Stepwise substitutions in a nanobody against Treponema pallidum ribosomal protein bL9

The target is large ribosomal subunit protein bL9 from Treponema pallidum, and the binder is a nanobody; residues are numbered sequentially along each chain shown.

Target sequence: MKIILNQDVKILGEEGDVKEVAAGYFRNYLYPRNLAVPHNRFTVARFKQRQQDIEMRKSLKRQDAANLKARLEAQPVVIAMPAGTNGKLYGAVTSHTVAEQLACMGFEVERKRVEVPGLTLKCVGNYHVTIRLYEEICAVVPVTIKNQSEADSVSE

Starting binder sequence: QVQLVETGGGLVQAGGSLRLSCVASGGTSSIAAVGWFRQAPGKERDFVAGIAIRLGSTYYQDSVKGRFTISRDNAKNTVYLQMNSLKPEDTAVYYCKAGMIGDDPYGTLYPVWGRGTLVTVSS

The predicted pose of the binder on its target:
């Protein structure tokens, strides 16, 4: 059945989005929690009246994402990991690893939004990690993975 | 909810030292990183230093690098900021922040701030 989201619902969409969902999911979960309404001529008309407010809230999300993109791309990310002399890590760098390093640097970025090339990085080197922020706005963050022993010996 | 309390602020002469403490309580197992921020009068709150709990890595703003040291005591749920060679420019209210990254599929975030502690560095 077609519905209109009354507010942001994780995985499903944002306020004002029109979605097709199972009738049971709407009746038993979305509607009782005031997360969605049925899509019909009355609800469409009511959402048209809210359109300015919805667009303002989306504009603020875009502004916040643009500001965060600029801050993320201005800060080099360096992760020191245990590695062999051949540059192979004894572990791996994952989206969780990157999110933790970003939190250490003062950023809070949801782990699911961090896209690591090949899902894991297993060698020292220079990489680019993509962070999905909002809509089409992404940060492309240079990430350097260094051998922990070399990082300890270099006064950077 | 996690609660953070800062202590150790005060008045100190330039070139002096202070040690700030941030004590976390109330379900601290989800803390991914702890950071120190500072806010001078009329300015934005700026990042100072952070520590990643699992990785053990530390990160410092360039202006404090070599003068400040962040460390932790997991048994006491306490993070310290040792501030040496203090300058009048370091005068600010210092805030502790817990960066929480959940184990859920979404990596749910919940930043928690302390109340702040004033550091005044006189010339």
């Amino acid at each position: 059945m077609k519905i209109i989201l009354n507010q942001d619902v994780k995985i499903l969409g944002e306020e004002g989005d029109v979605k097709e969902v199972a009738a049971g999911y709407f009746r038993n979960y979305l509607y009782p929690r005031n997360l969605a309404v049925p899509h019909n001529r009355f609800t469409v008309a009511r959402f048209k009246q809210r359109q300015q407010d919805i667009e303002m809230r989306k504009s603020l999300k875009r502004q916040d994402a643009a500001n965060l993109k600029a801050r993320l791309e201005a800060q080099p990310v360096v992760i020191a990991m245990p590695a062999g002399t051949n540059g192979k890590l004894y572990g791996a760098v994952t989206s969780h690893t990157v999110a933790e390093q970003l939190a250490c640097m003062g950023f809070e970025v949801e782990r699911k939004r961090v896209e690591v090339p090949g899902l894991t990085l297993k060698c020292v080197g220079n990489y680019h990690v993509t962070i999905r922020l909002y809509e089409e706005i992404c940060a492309v963050v240079p990430v350097t993975i260094k051998n922990q022993s070399e990082a300890d010996s270099v006064s950077e | 909810q996690v609660q953070l309390v800062e202590t150790g602020g005060g008045l100190v002469q330039a070139g002096g030292s202070l040690r700030l403490s941030c004590v976390a309580s109330g379900g601290t197992s989800s803390i991914a990183a702890v950071g120190w921020f500072r806010q001078a009068p009329g300015k934005e709150r700026d990042f100072v230093a952070g520590i990643a709990i699992r990785l053990g890595s530390t990160y410092y703003q360039d202006s404090v690098k070599g003068r400040f040291t962040i460390s932790r005591d997991n048994a006491k749920n306490t993070v310290y900021l040792q501030m040496n060679s203090l300058k009048p420019e370091d005068t600010a209210v210092y805030y502790c922040k817990a960066g929480m990254i959940g184990d859920d599929p979404y990596g749910t975030l919940y930043p928690v701030w302390g109340r702040g502690t004033l550091v005044t560095v006189s010339s």

Every structure and every change in binding described here is computed with a structure prediction model, not measured in the lab, so whether any of these designs really binds is unknown.

The first step is Tyr106Asp, in CDR3. In the starting design, which serves as the first baseline, Tyr106 packs against the target's Ile11 and Lys112. Tyr106Asp is likely an improvement, and it is carried forward as the new baseline. Asp106 still packs on Lys112 and now pairs with it backbone to backbone, while the binder's Ile101 gains contact with the target's His96 and Glu100. An acidic side chain near a lysine is a plausible reason, though no salt bridge is modelled between them.

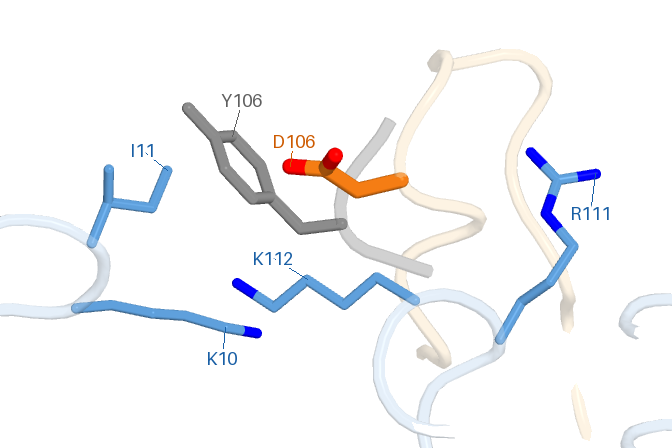
Close-up of Tyr106Asp near the target's Lys10, Ile11, Arg111 and Lys112, with the old side chain gray, the new one orange and the target's residues blue. Throughout, dashed lines are the polar contacts of just the one model drawn; the discussion ignores those that don't recur across predictions.

The next step is Arg54Ser + Gly99Val + Pro111Thr. Arg54, in CDR2, forms a salt bridge with the target's Glu100; Gly99, in CDR3, has no steady target contact; Pro111, also in CDR3, packs on Glu108. This variant is predicted to bind the target more tightly than the baseline, and all three substitutions are carried forward. Ser54 replaces the salt bridge with a hydrogen bond from its backbone to Glu100, Val99 packs on the target's Ala103, and Thr111 keeps the contact with Glu108. The binder's Leu55 and Ala52 also gain contacts with Glu100. The added apolar contact at Val99 may help, but the three substitutions are not separated.

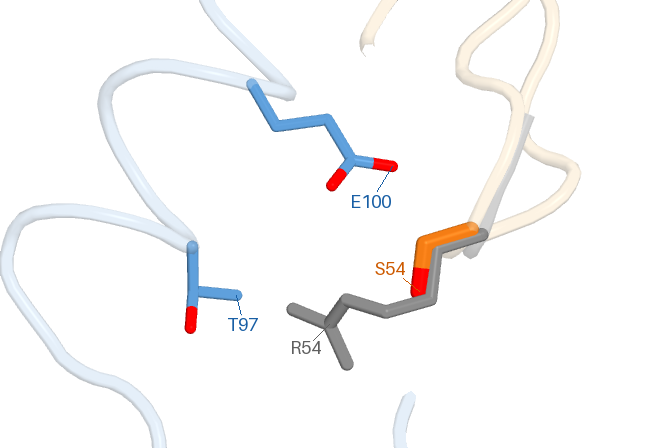
Close-up of Arg54Ser beside the target's Thr97 and Glu100.

This step changes three CDR2 positions: Gly50Tyr + Ser57Arg + Tyr59Gln. Gly50 only grazes the target's Cys104, Ser57 hydrogen-bonds to Gln101, and Tyr59 hydrogen-bonds to Gln75 while packing on Cys104 and Met105. Carrying these substitutions, the binder is probably much weaker than the baseline, which stays as it was. The model no longer settles on a trustworthy placement, so there are no new contacts to read. Larger side chains at 50 and 57 may crowd a close-fitting surface, but which substitution does the damage is unknown.

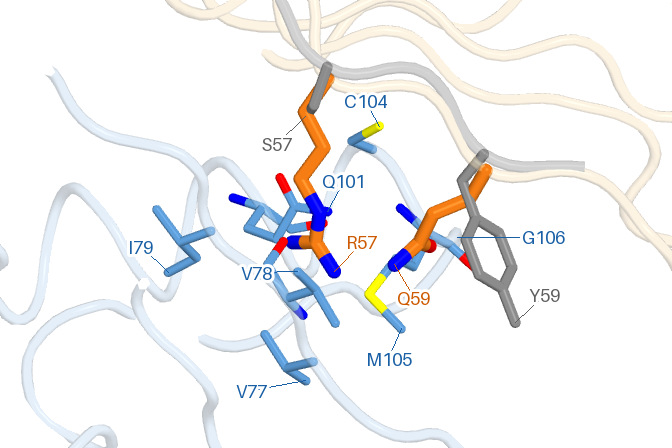
Close-up of Ser57Arg and Tyr59Gln, laid onto the earlier design's pose, near the target's Val77, Val78, Ile79, Gln101, Cys104, Met105 and Gly106.

Next comes Ile51Arg + Tyr59Arg + Pro105Met. Ile51, in CDR2, lies at the edge of contact with the target's Cys104; Tyr59 bonds to Gln75 and packs on Cys104 and Met105; Pro105, in CDR3, sits just within reach of Arg111. Computed against the baseline, the outcome is strongly negative for binding, and the baseline is kept. Arg59 retains the hydrogen bond to Gln75 and the packing on Met105 but loses Cys104, while positions 51 and 105 touch the target as lightly as before. A likely reason is the cost of placing charged arginines near the apolar Cys104 and Met105, although the trio cannot be untangled.

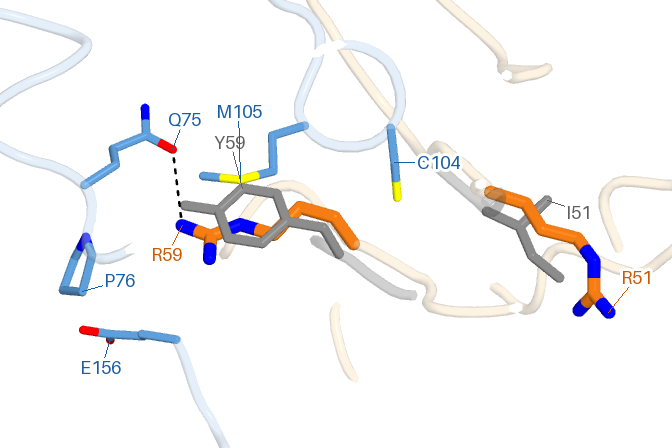
Close-up of Ile51Arg and Tyr59Arg near the target's Gln75, Pro76, Cys104, Met105 and Glu156.

The following step is Ile101Phe + Pro105Glu + Leu109Ile, all in CDR3. Ile101 packs on the target's His96, Ala99, Glu100 and Arg111; Pro105 is marginal to Arg111; Leu109 packs on Glu108, Val109 and Glu110. Let's talk about this trio: it is predicted to leave binding about the same, and the baseline does not change. Phe101 keeps all its partners except Arg111, Ile109 keeps all of Leu109's, and Glu105 lies close to Lys112 without firm contact. Asp106 gains a salt bridge with Lys112, while the binder's Phe47 lets go of Cys104. The swaps at 101 and 109 exchange one apolar side chain for another, which fits the small effect.

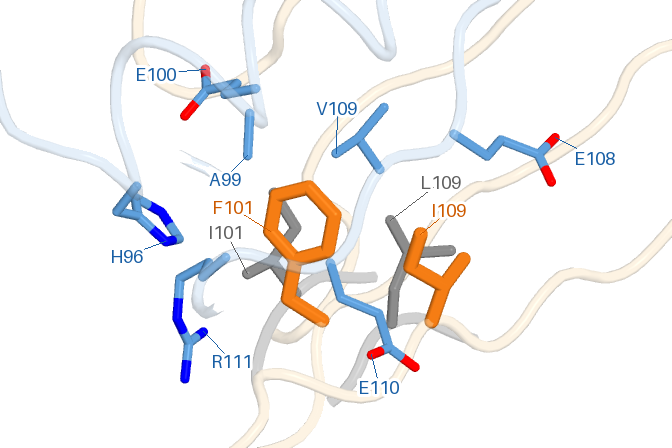
Close-up of Ile101Phe and Leu109Ile near the target's His96, Ala99, Glu100, Glu108, Val109, Glu110 and Arg111.

Gly50Ser is tried alone. Gly50 has only a light touch on the target's Cys104. The substitution is likely a wash, and the baseline stands. The Ser50 side chain hydrogen-bonds to the backbone of Cys104 and packs on that residue, but the framework residue Phe47 loses its contacts with Cys104, Met105 and Gly106. The gain and the loss may offset each other.

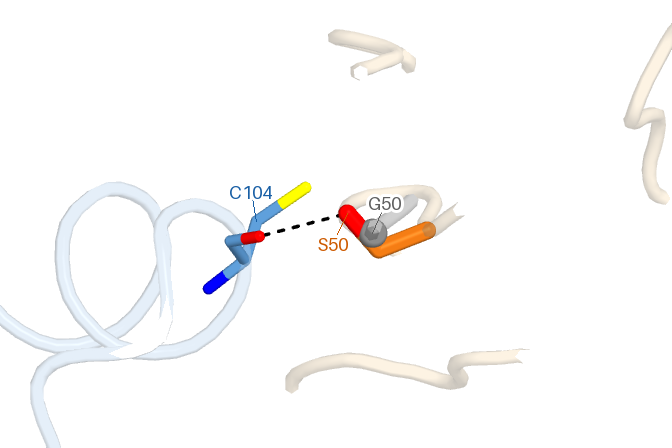
Close-up of Gly50Ser at the target's Cys104.

This step is Leu55Gly + Pro105Met + Thr111Lys. Leu55, in CDR2, packs on the target's Thr97, Glu100 and Gln101 and makes a backbone hydrogen bond to Glu100; Pro105 skims Arg111; Thr111 packs on Glu108. The variant is predicted to bind the target less tightly than the baseline, which is retained. Gly55 is left with only faint contact, at Glu100 and Gln148. Lys111 gains a salt bridge with Glu108, and Asp106 forms salt bridges with Lys10 and Lys112, yet these do not make up the difference. Loss of leucine's apolar side chain is a reasonable suspect, not a proven one.

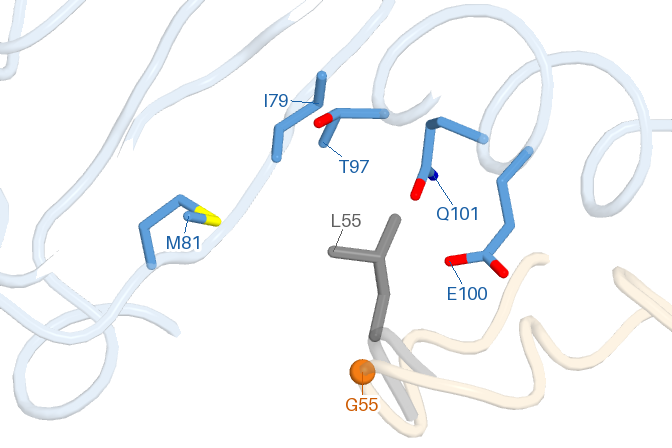
Close-up of Leu55Gly near the target's Ile79, Met81, Thr97, Glu100 and Gln101.

Next is Ile53Leu + Ser57Asp + Ile101Val. Ile53, in CDR2, is at the fringe of the target's Glu100; Ser57 hydrogen-bonds to Gln101; Ile101 packs on His96, Ala99, Glu100 and Arg111. Carrying these substitutions, the binder is probably far weaker than the baseline, which remains in place. No reliable placement is predicted, so the new contacts are unknown. Asp57 would add negative charge in a region that already holds the target's Glu100, a possible but unisolated cause.

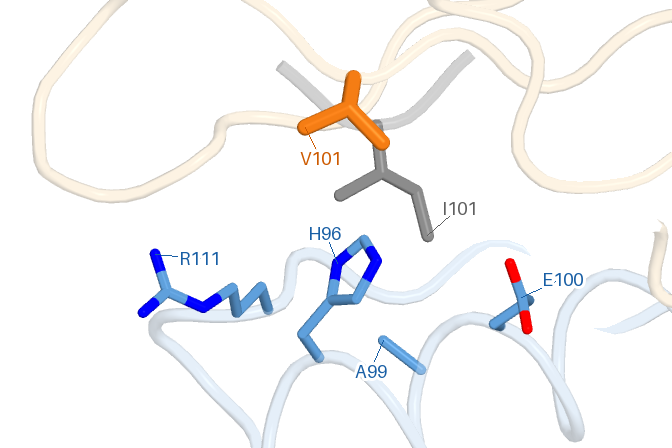
Close-up of Ile101Val near the target's His96, Ala99, Glu100 and Arg111.

Val34Ile follows, in CDR1, where Val34 has no steady contact with the target. Computed against the baseline, the outcome is flat for binding, and the valine is kept. Ile34 does not reach the target either. One apolar side chain replaces a slightly smaller one away from the interface, which fits the result.

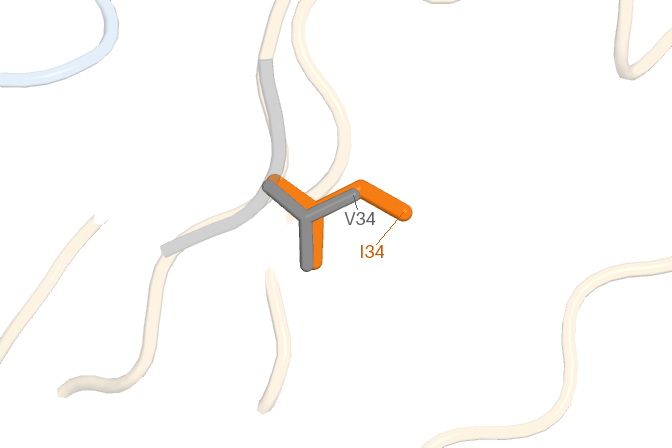
Close-up of Val34Ile, with no target residue close enough to be drawn.

This step is Gly50Ser + Lys97Thr + Asp106Lys. Gly50 lightly meets the target's Cys104; Lys97, in CDR3, forms a salt bridge with Glu108; Asp106 packs on Lys112 and pairs with its backbone. Let's talk about the combination: it is predicted to hurt binding badly, and the baseline holds. The model gives no dependable placement. Gly50Ser alone is predicted to be neutral, so suspicion falls on the other two: threonine cannot replace lysine's charge opposite Glu108, and Lys106 would bring positive charge towards the target's lysines. Their shares remain unresolved.

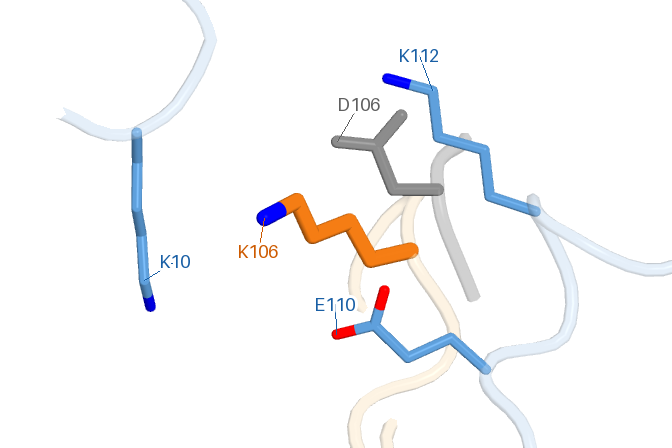
Close-up of Asp106Lys near the target's Lys10, Glu110 and Lys112.

Asp106Phe returns to the same CDR3 position on its own, replacing the aspartate that packs on and pairs with the target's Lys112. It is likely a wash, and Asp106 stays in the baseline. Phe106 keeps the backbone pairing and packs on Lys10, Glu110 and Lys112, while Phe47 loses Cys104. Broader aromatic contact may stand in for the acidic charge.

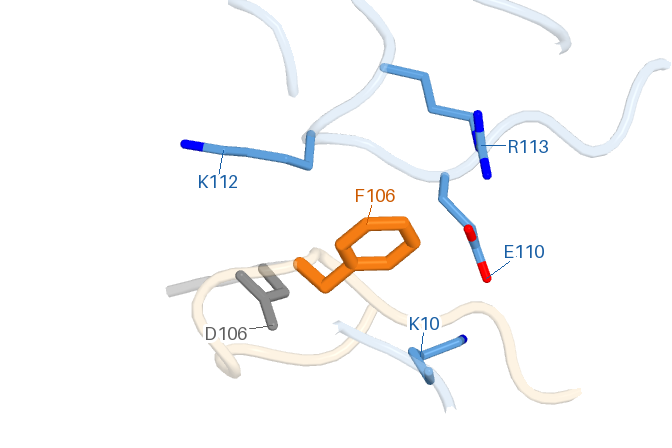
Close-up of Asp106Phe near the target's Lys10, Glu110, Lys112 and Arg113.

The next step is Gly50Tyr + Ile51Val + Tyr59Trp, all in CDR2. Gly50 and Ile51 each make slight contact with the target's Cys104, and Tyr59 bonds to Gln75 and packs on Cys104 and Met105. The variant is predicted to bind the target far less tightly than the baseline, which is unchanged. Tyr50 packs on Cys104, and Trp59 packs on Gln75, Cys104 and Met105 but no longer hydrogen-bonds to Gln75. Phe47 loses all its listed contacts, though the same loss accompanies the neutral Gly50Ser. Added bulk at positions 50 and 59 is a plausible problem; the contacts alone do not explain so large a drop.

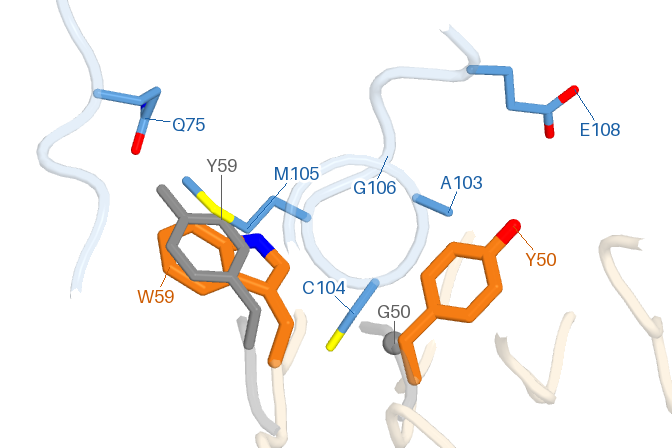
Close-up of Gly50Tyr and Tyr59Trp near the target's Gln75, Ala103, Cys104, Met105, Gly106 and Glu108.

Asp106Trp places the largest aromatic side chain where Asp106 packs on and pairs with the target's Lys112. Carrying it, the binder is probably no different from the baseline, and aspartate is kept. Trp106 packs on Lys10, Ile11, Glu110 and Lys112, hydrogen-bonds to Glu110 and preserves the backbone pairing, while Ile101 loses Arg111. As with phenylalanine, wider contact may compensate for the missing acid, but it brings no predicted gain.

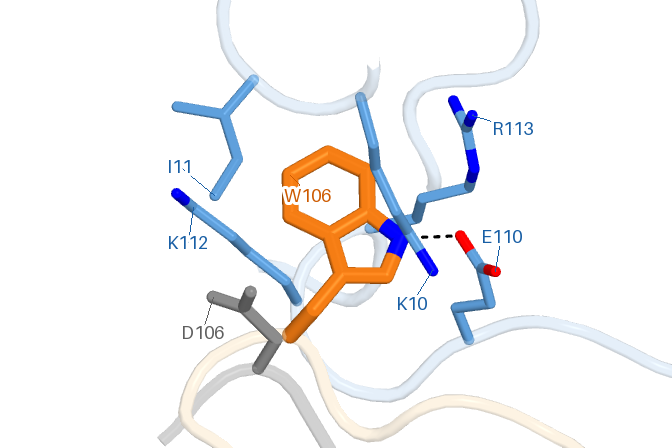
Close-up of Asp106Trp near the target's Lys10, Ile11, Glu110, Lys112 and Arg113.

Asp103Phe is also in CDR3, where Asp103 has little more than a passing contact with the target's Arg111. Computed against the baseline, the outcome is flat for binding, and Asp103 remains. Phe103 packs on His96 and makes a backbone hydrogen bond to Arg111, but Asp106 loses its backbone pairing with Lys112. New aromatic contact and the lost pairing may roughly cancel.

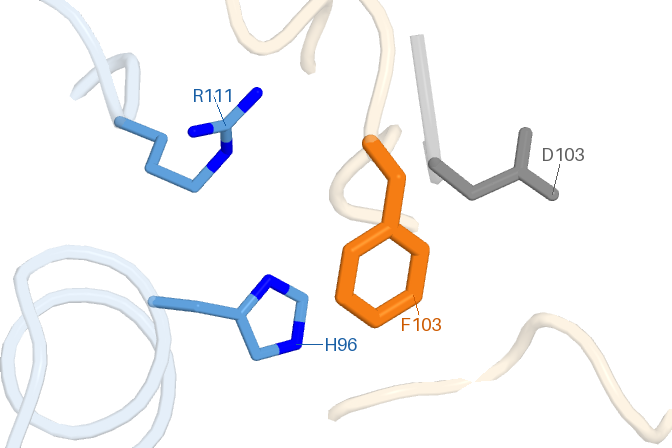
Close-up of Asp103Phe near the target's His96 and Arg111.

Ser54Thr is a small CDR2 change at a residue whose backbone hydrogen-bonds to the target's Glu100. Let's talk about it: the substitution is predicted not to change binding, and serine stays. Thr54 makes the same backbone bond. Since that contact does not depend on the side chain, one extra methyl group plausibly matters little.

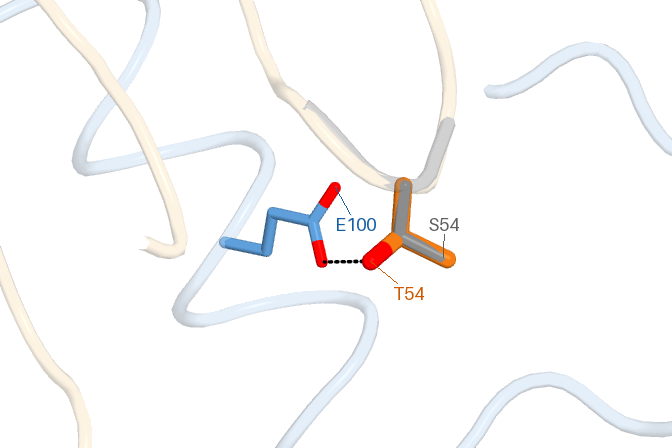
Close-up of Ser54Thr beside the target's Glu100.

This step is Ala32Thr + Ser54Pro + Tyr59Met. Ala32, in CDR1, just meets the target's Glu100; Ser54 holds Glu100 through its backbone; Tyr59 bonds to Gln75 and packs on Cys104 and Met105. The combination is likely a severe setback, and the baseline is not replaced. The predicted placement is too uncertain to interpret. Methionine is apolar but lacks tyrosine's hydroxyl, and proline is more rigid than serine; either could contribute.

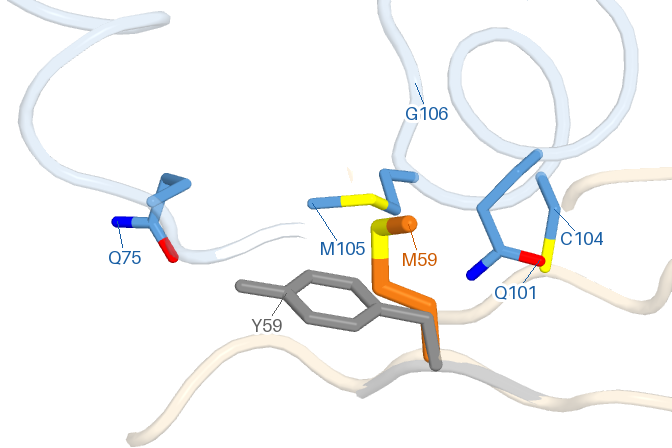
Close-up of Tyr59Met, laid onto the earlier design's pose, near the target's Gln75, Gln101, Cys104, Met105 and Gly106.

Next is Leu55Gln + Tyr59Val + Pro105Tyr. Leu55 packs on the target's Thr97, Glu100 and Gln101 and bonds to Glu100 through its backbone; Tyr59 bonds to Gln75 and packs on Cys104 and Met105; Pro105 brushes Arg111. The variant is predicted to bind the target much less tightly than the baseline, which is kept. Gln55 hydrogen-bonds to Glu100 but loses the packing, Val59 still packs on Cys104 and Met105 but loses Gln75, and Tyr105 gains a backbone bond to Arg111. Exchanging leucine's apolar contact for a polar one is a likely cost, with the loss at Gln75 perhaps adding to it.

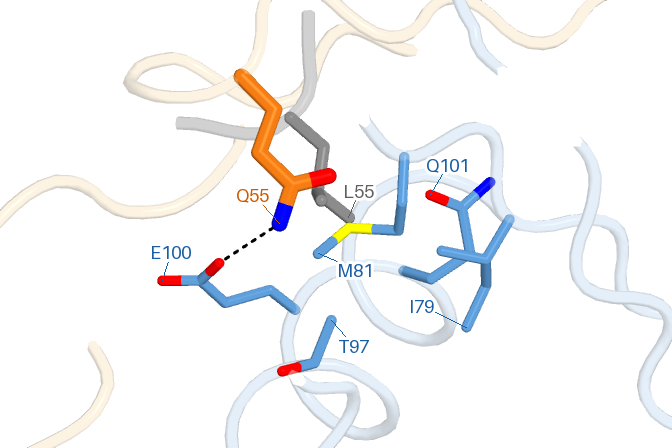
Close-up of Leu55Gln near the target's Ile79, Met81, Thr97, Glu100 and Gln101.

Thr111Ala trims a CDR3 side chain that packs on the target's Glu108. Carrying it, the binder is probably no different from the baseline, and threonine remains. Ala111 has only weak contact with Glu108, and Asp106 loses its backbone pairing with Lys112. The threonine contact therefore seems to contribute little.

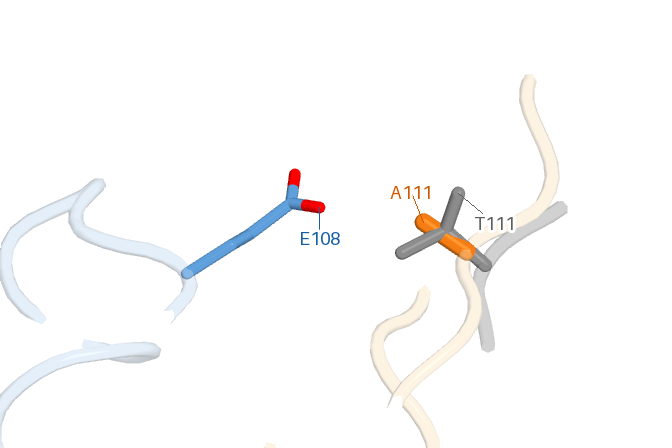
Close-up of Thr111Ala beside the target's Glu108.

The best design overall is the starting nanobody with Tyr106Asp, Arg54Ser, Gly99Val and Pro111Thr, and it is predicted to bind far better than the start.

Final binder sequence: QVQLVETGGGLVQAGGSLRLSCVASGGTSSIAAVGWFRQAPGKERDFVAGIAISLGSTYYQDSVKGRFTISRDNAKNTVYLQMNSLKPEDTAVYYCKAVMIGDDPDGTLYTVWGRGTLVTVSS

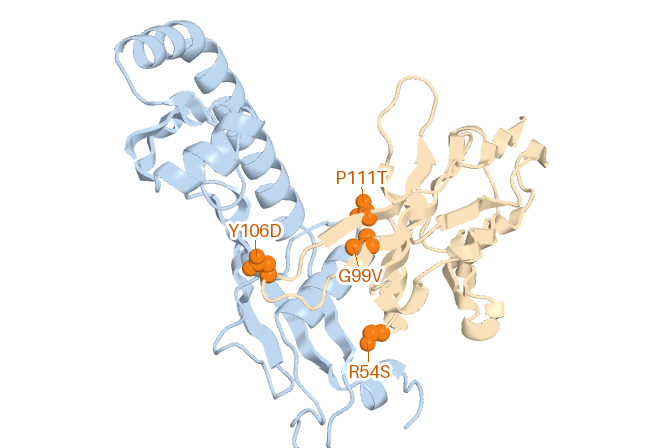
The whole final complex, with the target pale blue, the binder pale orange and the side chains that differ from the start shown as orange spheres.

For this target, the predictions favor a CDR2 that lies closely along the helix from His96 to Met105. Tyrosine at 59 both bonds to Gln75 and packs on Cys104 and Met105; every variant replacing it (with Gln, Arg, Trp, Met or Val) is predicted to be far worse, though always alongside other substitutions. Position 55 appears to want an apolar side chain such as leucine, since Gly and Gln both appear in losing combinations. Position 50 tolerates glycine or serine, whereas tyrosine occurs only in strongly losing sets. Serine at 57 is the safer choice over Arg or Asp, again without isolated tests. At 54, serine and threonine serve equally well, and an arginine salt bridge to Glu100 is not required.

In CDR3, Ile101 and Leu109 supply apolar contact, and their joint swap to Phe and Ile, made with Pro105Glu, is tolerated. Lys97 suits the acidic Glu108, but its only replacement comes in a combination. Position 106 accepts Asp, Phe or Trp near the target's lysines; lysine there is best avoided, on suggestive evidence. Position 111 is forgiving of Thr or Ala, and a lysine salt bridge to Glu108 does not rescue a variant that also loses Leu55. The contacts of Ala33, Phe47 and Ala52 look useful, but no substitution tests them directly.